# Minibinder design against a Sphingomonas DUF2059 domain-containing protein

Target sequence: MVTRSMQACLAGALLAAVAPTMAHASSFGDALSQCLVDHSSQADQTLLVQWVFSAISAGPAVKALSSITPAQREDFNRRTGVYFNRVLTVDCRPQALEAIKYDGASTIEASFGTLGSVAMRGLMSDPLVQKELQQLGKFADSNALGALIGEAGTPKAAPPAK

Starting binder sequence: SDEEAMEVVGSSAGRSLFLIVRIRNPKFLKNPRNRREIRSSLERQISLLRRYAEGNELARLVLEFYERLFEEFLRRAAEED

Structure prediction before any mutation:
């Protein structure tokens, strides 16, 4: 008396065809990224934040908010260049050579991308930065937003895309 | 999300360090393979940044930086052809 339940077992079997993809991150690129993070001190990460800010502050959207001079921008560029050369040719030289040899020079770009993400998370975690970002709450009308959310109700499934 | 946008912003800013070094080196730009790799990287980062630029002002500023960097790359690459 089990005939009906046995037929359900045939439907579920599928899959498992793991297509090999070359999308896996290489272990050499991972080693270089880890080395960059391990050899970028708090002072180095602060310099990168300062360099990014100095670059952004030259742009028209925020230039009036900054007193950074062209000489100061040049100093940040120079110090960042010295840092860049040090980590690749001294601190992480073996990892950089291996990564370039097996993955190509573009892996250096990806490894600094990883470091940039780490530095951004550090910047956003600063208590003073967090305090300033939260100041928006003093001016956003949270009662009106709460009323809007309550009026909209529980989220519905999005209509099917056409 | 804001967290995804900040991840993309951080990564794109970090990647720009080596992009800038390569773009400013004429001997590097003479090699067509290097020009193709730089172009591909710039296009990919611009595409990523555009996804977040409407909802994230910092992503928009980094996108504008990348668009100018792409213009600079094209100008310098043309000088090396």
């Amino acid at each position: 008396m089990v005939t009906r339940s046995m037929q359900a077992c045939l439907a579920g079997a599928l899959l498992a065809a793991v297509a090999p993809t070359m999308a896996h991150a290489s272990s050499f690129g991972d080693a270089l990224s880890q080395c960059l993070v391990d050899h970028s001190s708090q002072a180095d990460q602060t310099l990168l934040v300062q360099w990014v800010f100095s670059a952004i502050s030259a742009g028209p959207a925020v230039k009036a908010l900054s007193s950074i001079t062209p000489a100061q921008r040049e100093d940040f560029n120079r110090r960042t260049g010295v840092y860049f050369n040090r980590v690749l040719t001294v601190d992480c030289r073996p990892q950089a050579l291996e990564a370039i040899k097996y993955d190509g020079a573009s892996t250096i770009e990806a490894s600094f991308g990883t470091l940039g993400s780490v530095a951004m998370r550090g910047l956003m975690s600063d208590p003073l930065v967090q305090k300033e970002l939260q100041q928006l709450g003093k001016f956003a009308d949270s009662n009106a937003l709460g009323a809007l959310i309550g009026e909209a109700g529980t989220p519905k499934a999005a209509p099917p895309a056409k | 999300s804001d967290e995804e946008a900040m991840e993309v912003v951080g990564s794109s800013a970090g990647r720009s360090l080596f992009l800038i070094v390569r773009i400013r080196n004429p001997k590097f730009l003479k090699n067509p393979r290097n020009r193709r790799e730089i172009r591909s990287s710039l296009e990919r980062q611009i595409s990523l940044l555009r996804r977040y630029a409407e909802g994230n002002e910092l992503a928009r500023l980094v996108l504008e930086f990348y668009e100018r960097l792409f213009e600079e790359f094209l100008r310098r690459a043309a000088e090396e052809d």

Binding was never measured; every structure and outcome described here is a computed prediction.

Candidate 1. The swap was glycine 10 to alanine, in the binder's first helix, and its predicted effect on binding was strongly negative. Gly10 had lain in light contact with the target's Gly113, Gly116, Ser117 and Met120, along one face of a helix. With alanine there, the binder could not be placed reliably on the target. Having no side chain, glycine lets two helices approach closely, so even a methyl group may have wedged them apart. The starting design remained the current lead.

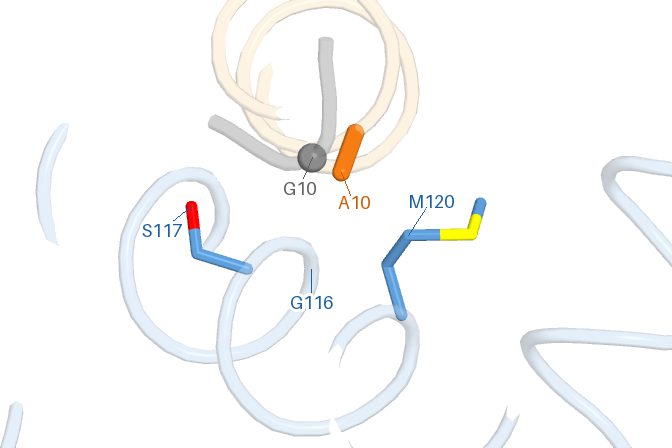
Glycine 10 to alanine near the target's Gly116, Ser117 and Met120, with the old side chain in gray, the new one in orange and target residues in blue. Dashes in these pictures mark polar contacts in a single prediction; the text counts only contacts that most of the models share.

Candidate 2. The variant combining phenylalanine 18 to leucine with serine 41 to asparagine was predicted to be a much weaker binder than the current lead. In the first helix, Phe18 had rested against the target's Phe84, Ala105, Ile108 and Glu109, while Ser41 in the third helix had hydrogen-bonded to Glu109. No dependable complex emerged for the variant. Leucine may have underfilled the ring's largely nonpolar site, or the longer asparagine may have spoiled the hydrogen bond. The two effects could not be separated, and both swaps were dropped.

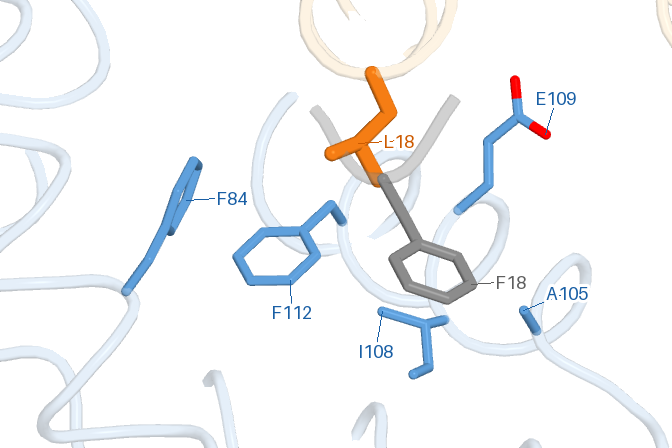
Phenylalanine 18 to leucine, with the target's Phe84, Ala105, Ile108, Glu109 and Phe112.

Candidate 3. With serine 11 to asparagine and phenylalanine 18 to tyrosine, both in the first helix, predicted affinity went up. Like the serine, Asn11 sat against the target's Gly113 and hydrogen-bonded through its own backbone to Ser117, but it added a hydrogen bond to the backbone of Gly113. An amide suits such a spot, where glycine leaves the main chain exposed. Tyr18 kept a ring against the target's Phe84, Ile108 and Glu109 but gave up Ala105, and the binder's Leu17 lost touch with Phe84. The new hydrogen bond was a plausible source of the gain, although neither swap was tested alone. The pair became part of the current lead.

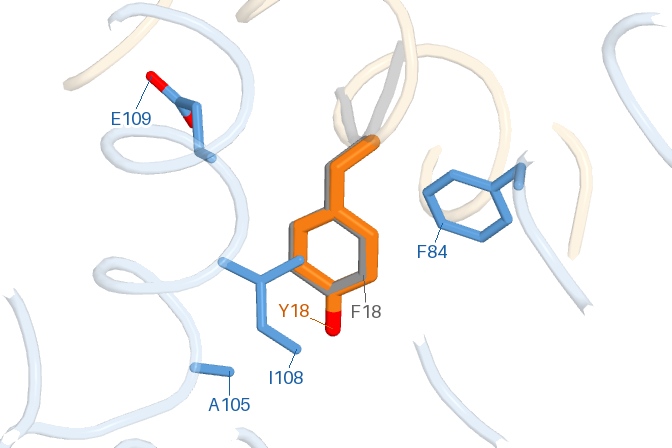
Phenylalanine 18 to tyrosine, with the target's Phe84, Ala105, Ile108 and Glu109.

Candidate 4. Built into the current lead, valine 9 to alanine left predicted binding about the same. Val9, in the first helix, had only grazed the target's Met120, and alanine made no lasting contact. That marginal touch apparently contributed little, and valine was retained.

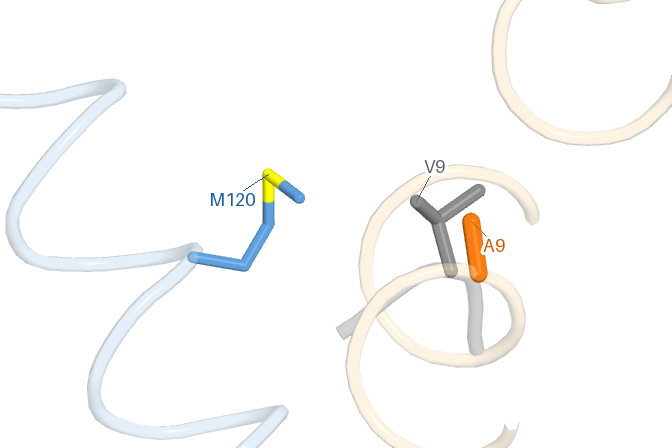
Valine 9 to alanine, with the target's Met120.

Candidate 5. The modelled effect of glycine 10 to tyrosine on binding was severely negative. Where glycine had fitted against the target's Gly113, Gly116, Ser117 and Met120, the variant gave no trustworthy binding arrangement. A gap apparently too narrow for alanine was unlikely to admit an aromatic ring, and Gly10 stayed.

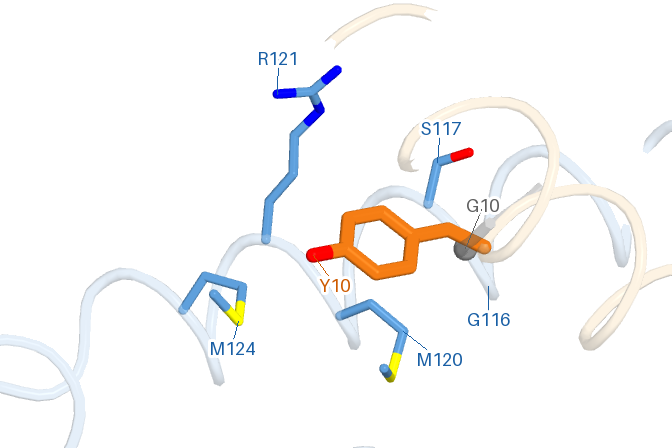
Glycine 10 to tyrosine, with the target's Gly116, Ser117, Met120, Arg121 and Met124.

Candidate 6. The serine 16 to alanine variant was predicted to bind more weakly than the current lead. Ser16, in the first helix, had brushed the target's Trp51, whereas alanine had no consistent partner. Meanwhile, the binder's Leu17 regained its contact with the target's Phe84. These small, opposing changes did not explain the decline. The swap was not kept.

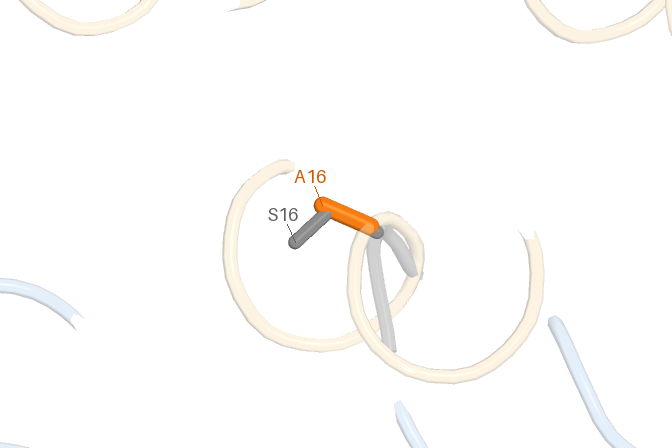
Serine 16 to alanine, with the old binder laid onto the new pose and no target residue close enough to draw.

Candidate 7. With asparagine 11 to aspartate and arginine 15 to aspartate, predicted affinity fell sharply. Asn11 had hydrogen-bonded to the target's Gly113 and Ser117, and Arg15, one helical turn along, had lain against Glu109 and Ala110 and formed a salt bridge with Glu109. The variant had no convincing docked position. Asp15 would put a negative charge beside that glutamate, and Asp11 would lack the amide hydrogens needed to donate to a backbone carbonyl. Either could have been responsible, and both were discarded.

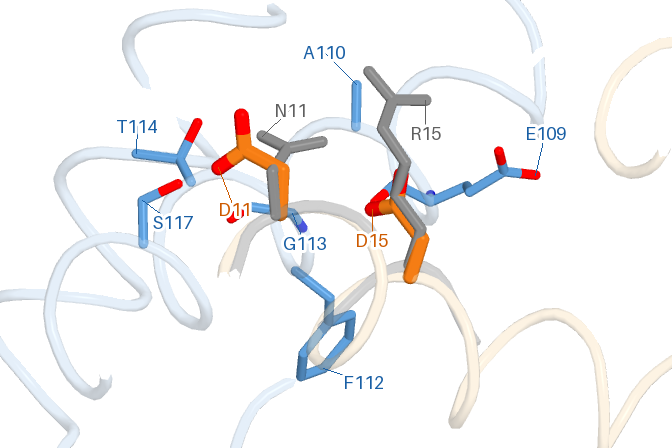
Arginine 15 to aspartate and asparagine 11 to aspartate, laid onto the earlier design's pose, with the target's Glu109, Ala110, Phe112, Gly113, Thr114 and Ser117.

Candidate 8. Introduced together into the first helix, arginine 15 to valine and isoleucine 20 to leucine loosened predicted binding. Val15 still touched the target's Glu109 but lost the salt bridge and the contact with Ala110. Leu20 leaned on the target's Trp51, as isoleucine had. Elsewhere in the binder, Arg44 formed a salt bridge with Glu109, Leu19 lost contact with it, and Leu17 picked up the target's Thr80 and Phe84. Losing the long, charged Arg15 may have outweighed those gains, but a cost from Leu20 could not be excluded. The current lead stood.

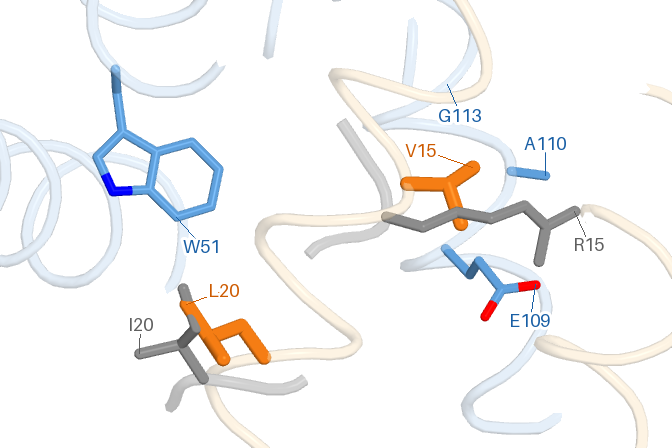
Arginine 15 to valine and isoleucine 20 to leucine, with the target's Trp51, Glu109, Ala110 and Gly113.

Candidate 9. Swapping arginine 60 to leucine, in the binder's fourth helix, had a negative effect on computed binding. Arg60 had made only glancing contact with Ala61 in a target loop, and leucine held no regular contact. So small a loss hardly accounted for the result, though a nonpolar side chain may have been ill suited to the rim of the interface. Arginine was kept.

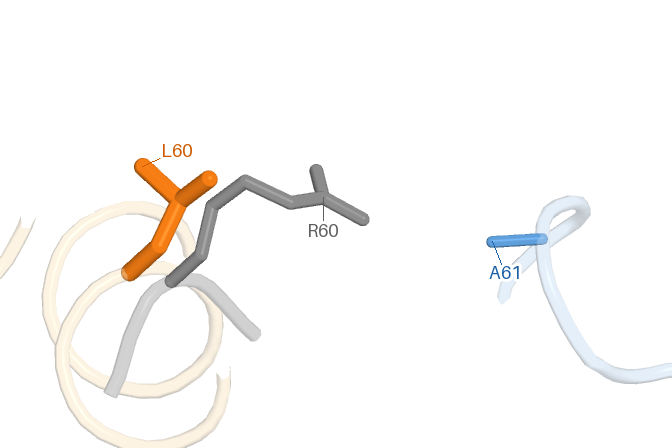
Arginine 60 to leucine, with the target's Ala61.

Candidate 10. The valine 21 to methionine variant was about level with the current lead in predicted binding. Both side chains reached from the first helix to the target's Phe84, and the binder's Leu17 also met Phe84 in the variant. The position seemed to accept either nonpolar residue, with no benefit from extra length, so Val21 remained.

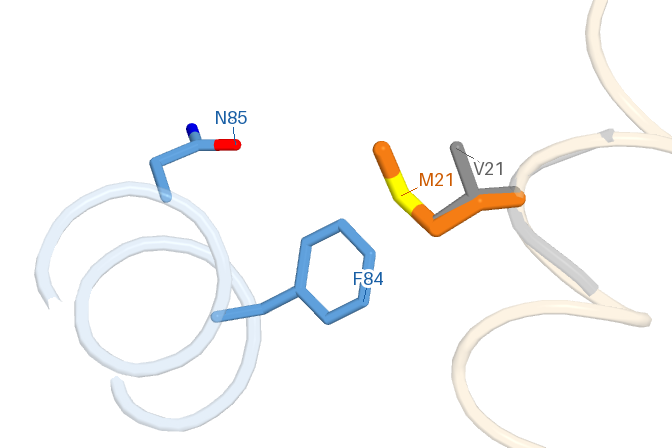
Valine 21 to methionine, with the target's Phe84 and Asn85.

Candidate 11. With isoleucine 20 to serine, predicted affinity rose. The smaller residue still lay against the target's Trp51. The binder's Leu17 gained the target's Thr80 and Phe84, and Phe65 in the fourth helix gained Ala55, while Arg22 lost its salt bridge to the target's Glu109. Removing bulk beside the tryptophan may have let the binder settle more snugly. The Leu17 contacts were probably not the whole explanation, since they had also appeared in the weaker candidate 8. Ser20 was carried forward in the current lead.

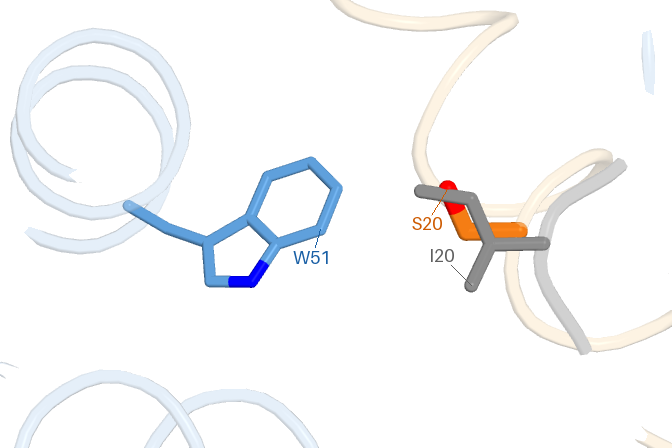
Isoleucine 20 to serine, with the target's Trp51.

Candidate 12. Placed in the current lead, leucine 58 to phenylalanine preserved predicted binding at roughly the same level. Neither residue made a persistent target contact from this spot in the fourth helix, so the larger ring apparently had nothing to add. The swap was not adopted.

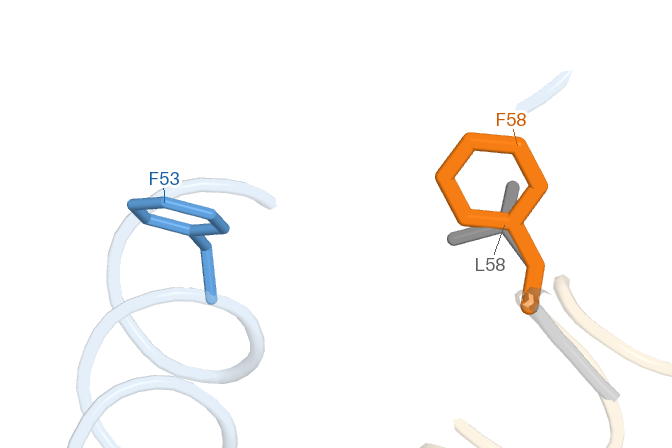
Leucine 58 to phenylalanine, with the target's Phe53.

Candidate 13. The predicted effect of glycine 10 to leucine on binding was heavily negative. The close approach to the target's Gly113, Gly116, Ser117 and Met120 gave way to a complex that could not be modelled with any certainty. Small, aromatic and branched side chains had now all fared alike, which pointed to lack of room as the cause. Glycine was again retained.

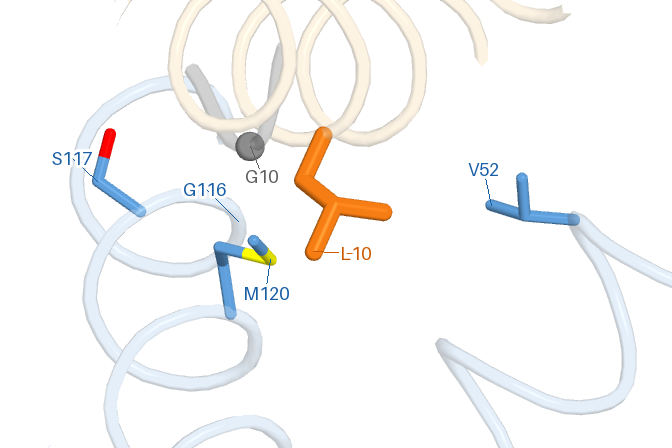
Glycine 10 to leucine, with the target's Val52, Gly116, Ser117 and Met120.

Candidate 14. The lysine 27 to glutamate variant was predicted to be a stronger binder than the current lead. This position, in the binder's second helix, had no stable contact with the target before or after, so contacts offered no explanation. Reversing the charge might have acted through the binder's own fold or through longer-range electrostatics. Glu27 joined the current lead.

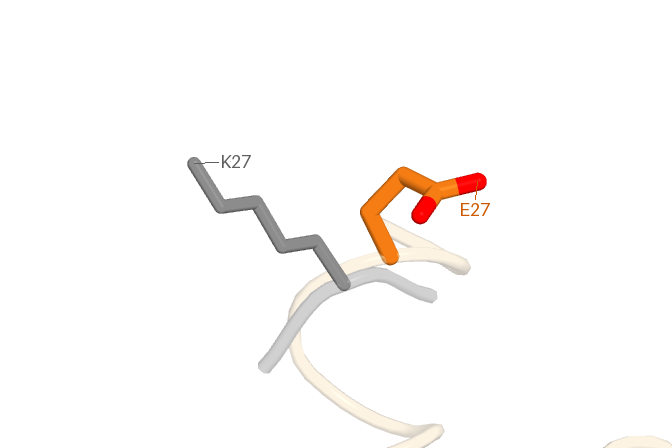
Lysine 27 to glutamate, with no target residue close enough to draw.

Candidate 15. When serine 16 to alanine was tried again, now alongside Ser20 and Glu27, predicted affinity was essentially flat. This time both serine and alanine skimmed the target's Trp51. The contrast with candidate 6 suggested that the swap's effect depended on the rest of the binder, though it helped in neither setting. Ser16 stayed.

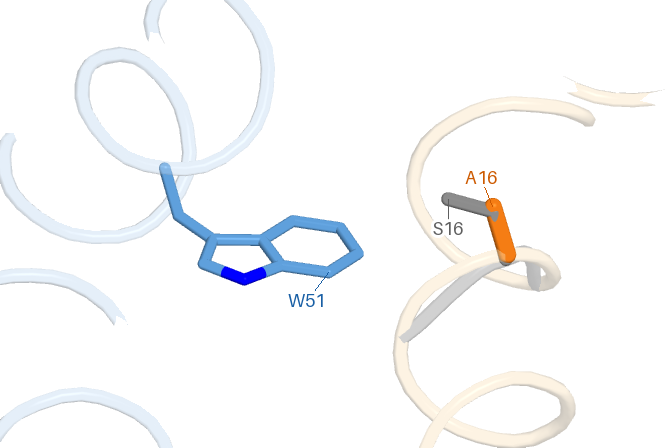
Serine 16 to alanine, with the target's Trp51.

The best design overall was candidate 14, which carried serine 11 to asparagine, phenylalanine 18 to tyrosine, isoleucine 20 to serine and lysine 27 to glutamate. It was predicted to bind far better than the starting design, with a confidently modelled interface.

Final binder sequence: SDEEAMEVVGNSAGRSLYLSVRIRNPEFLKNPRNRREIRSSLERQISLLRRYAEGNELARLVLEFYERLFEEFLRRAAEED

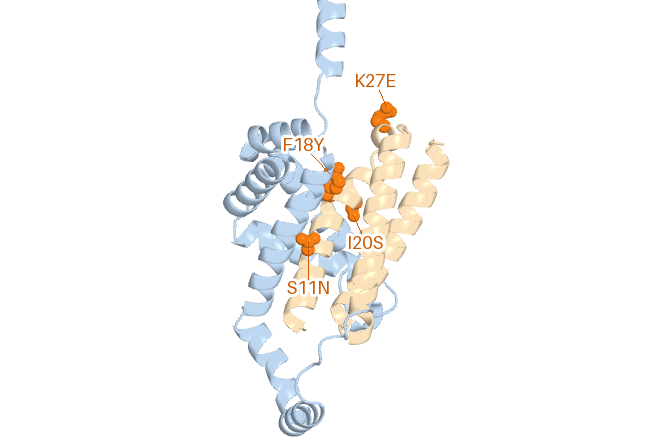
The whole final complex, with the target in pale blue, the binder in pale orange and the side chains that differ from the start as orange spheres.

Taken together, the predictions favored a binder whose first helix lay tight against the target helix running from Glu109 to Met124. The clearest requirement was glycine at binder position 10. Around it, Met6 supplied a nonpolar side chain for the target's Met120 and Met124, Glu7 paired with Ser117 and Arg121, and Asn11 offered an amide to the backbone of Gly113. The target's Glu109 was met by a positive charge from Arg15 and a hydrogen bond from Ser41, although neither binder residue was swapped on its own.

The nonpolar center of the interface was the binder's Leu17, which touched the target's Leu48, Trp51, Thr80, Phe84 and Phe112. Beside it, the favored designs had an aromatic ring at position 18 against Phe84 and Ile108, valine or methionine at 21, and a small serine at 20 next to Trp51. From the fourth helix, Leu61 and Phe65 covered the target's Ile56, Val62, Trp51 and Ala55, and Arg68 hydrogen-bonded to the backbone of Ala55.

The predictions also preferred glutamate to lysine at binder position 27 and arginine to leucine at 60, for reasons the contacts left unclear. They argued against any side chain at position 10, against paired aspartates at 11 and 15, against valine at 15 combined with leucine at 20, and against leucine at 18 combined with asparagine at 41.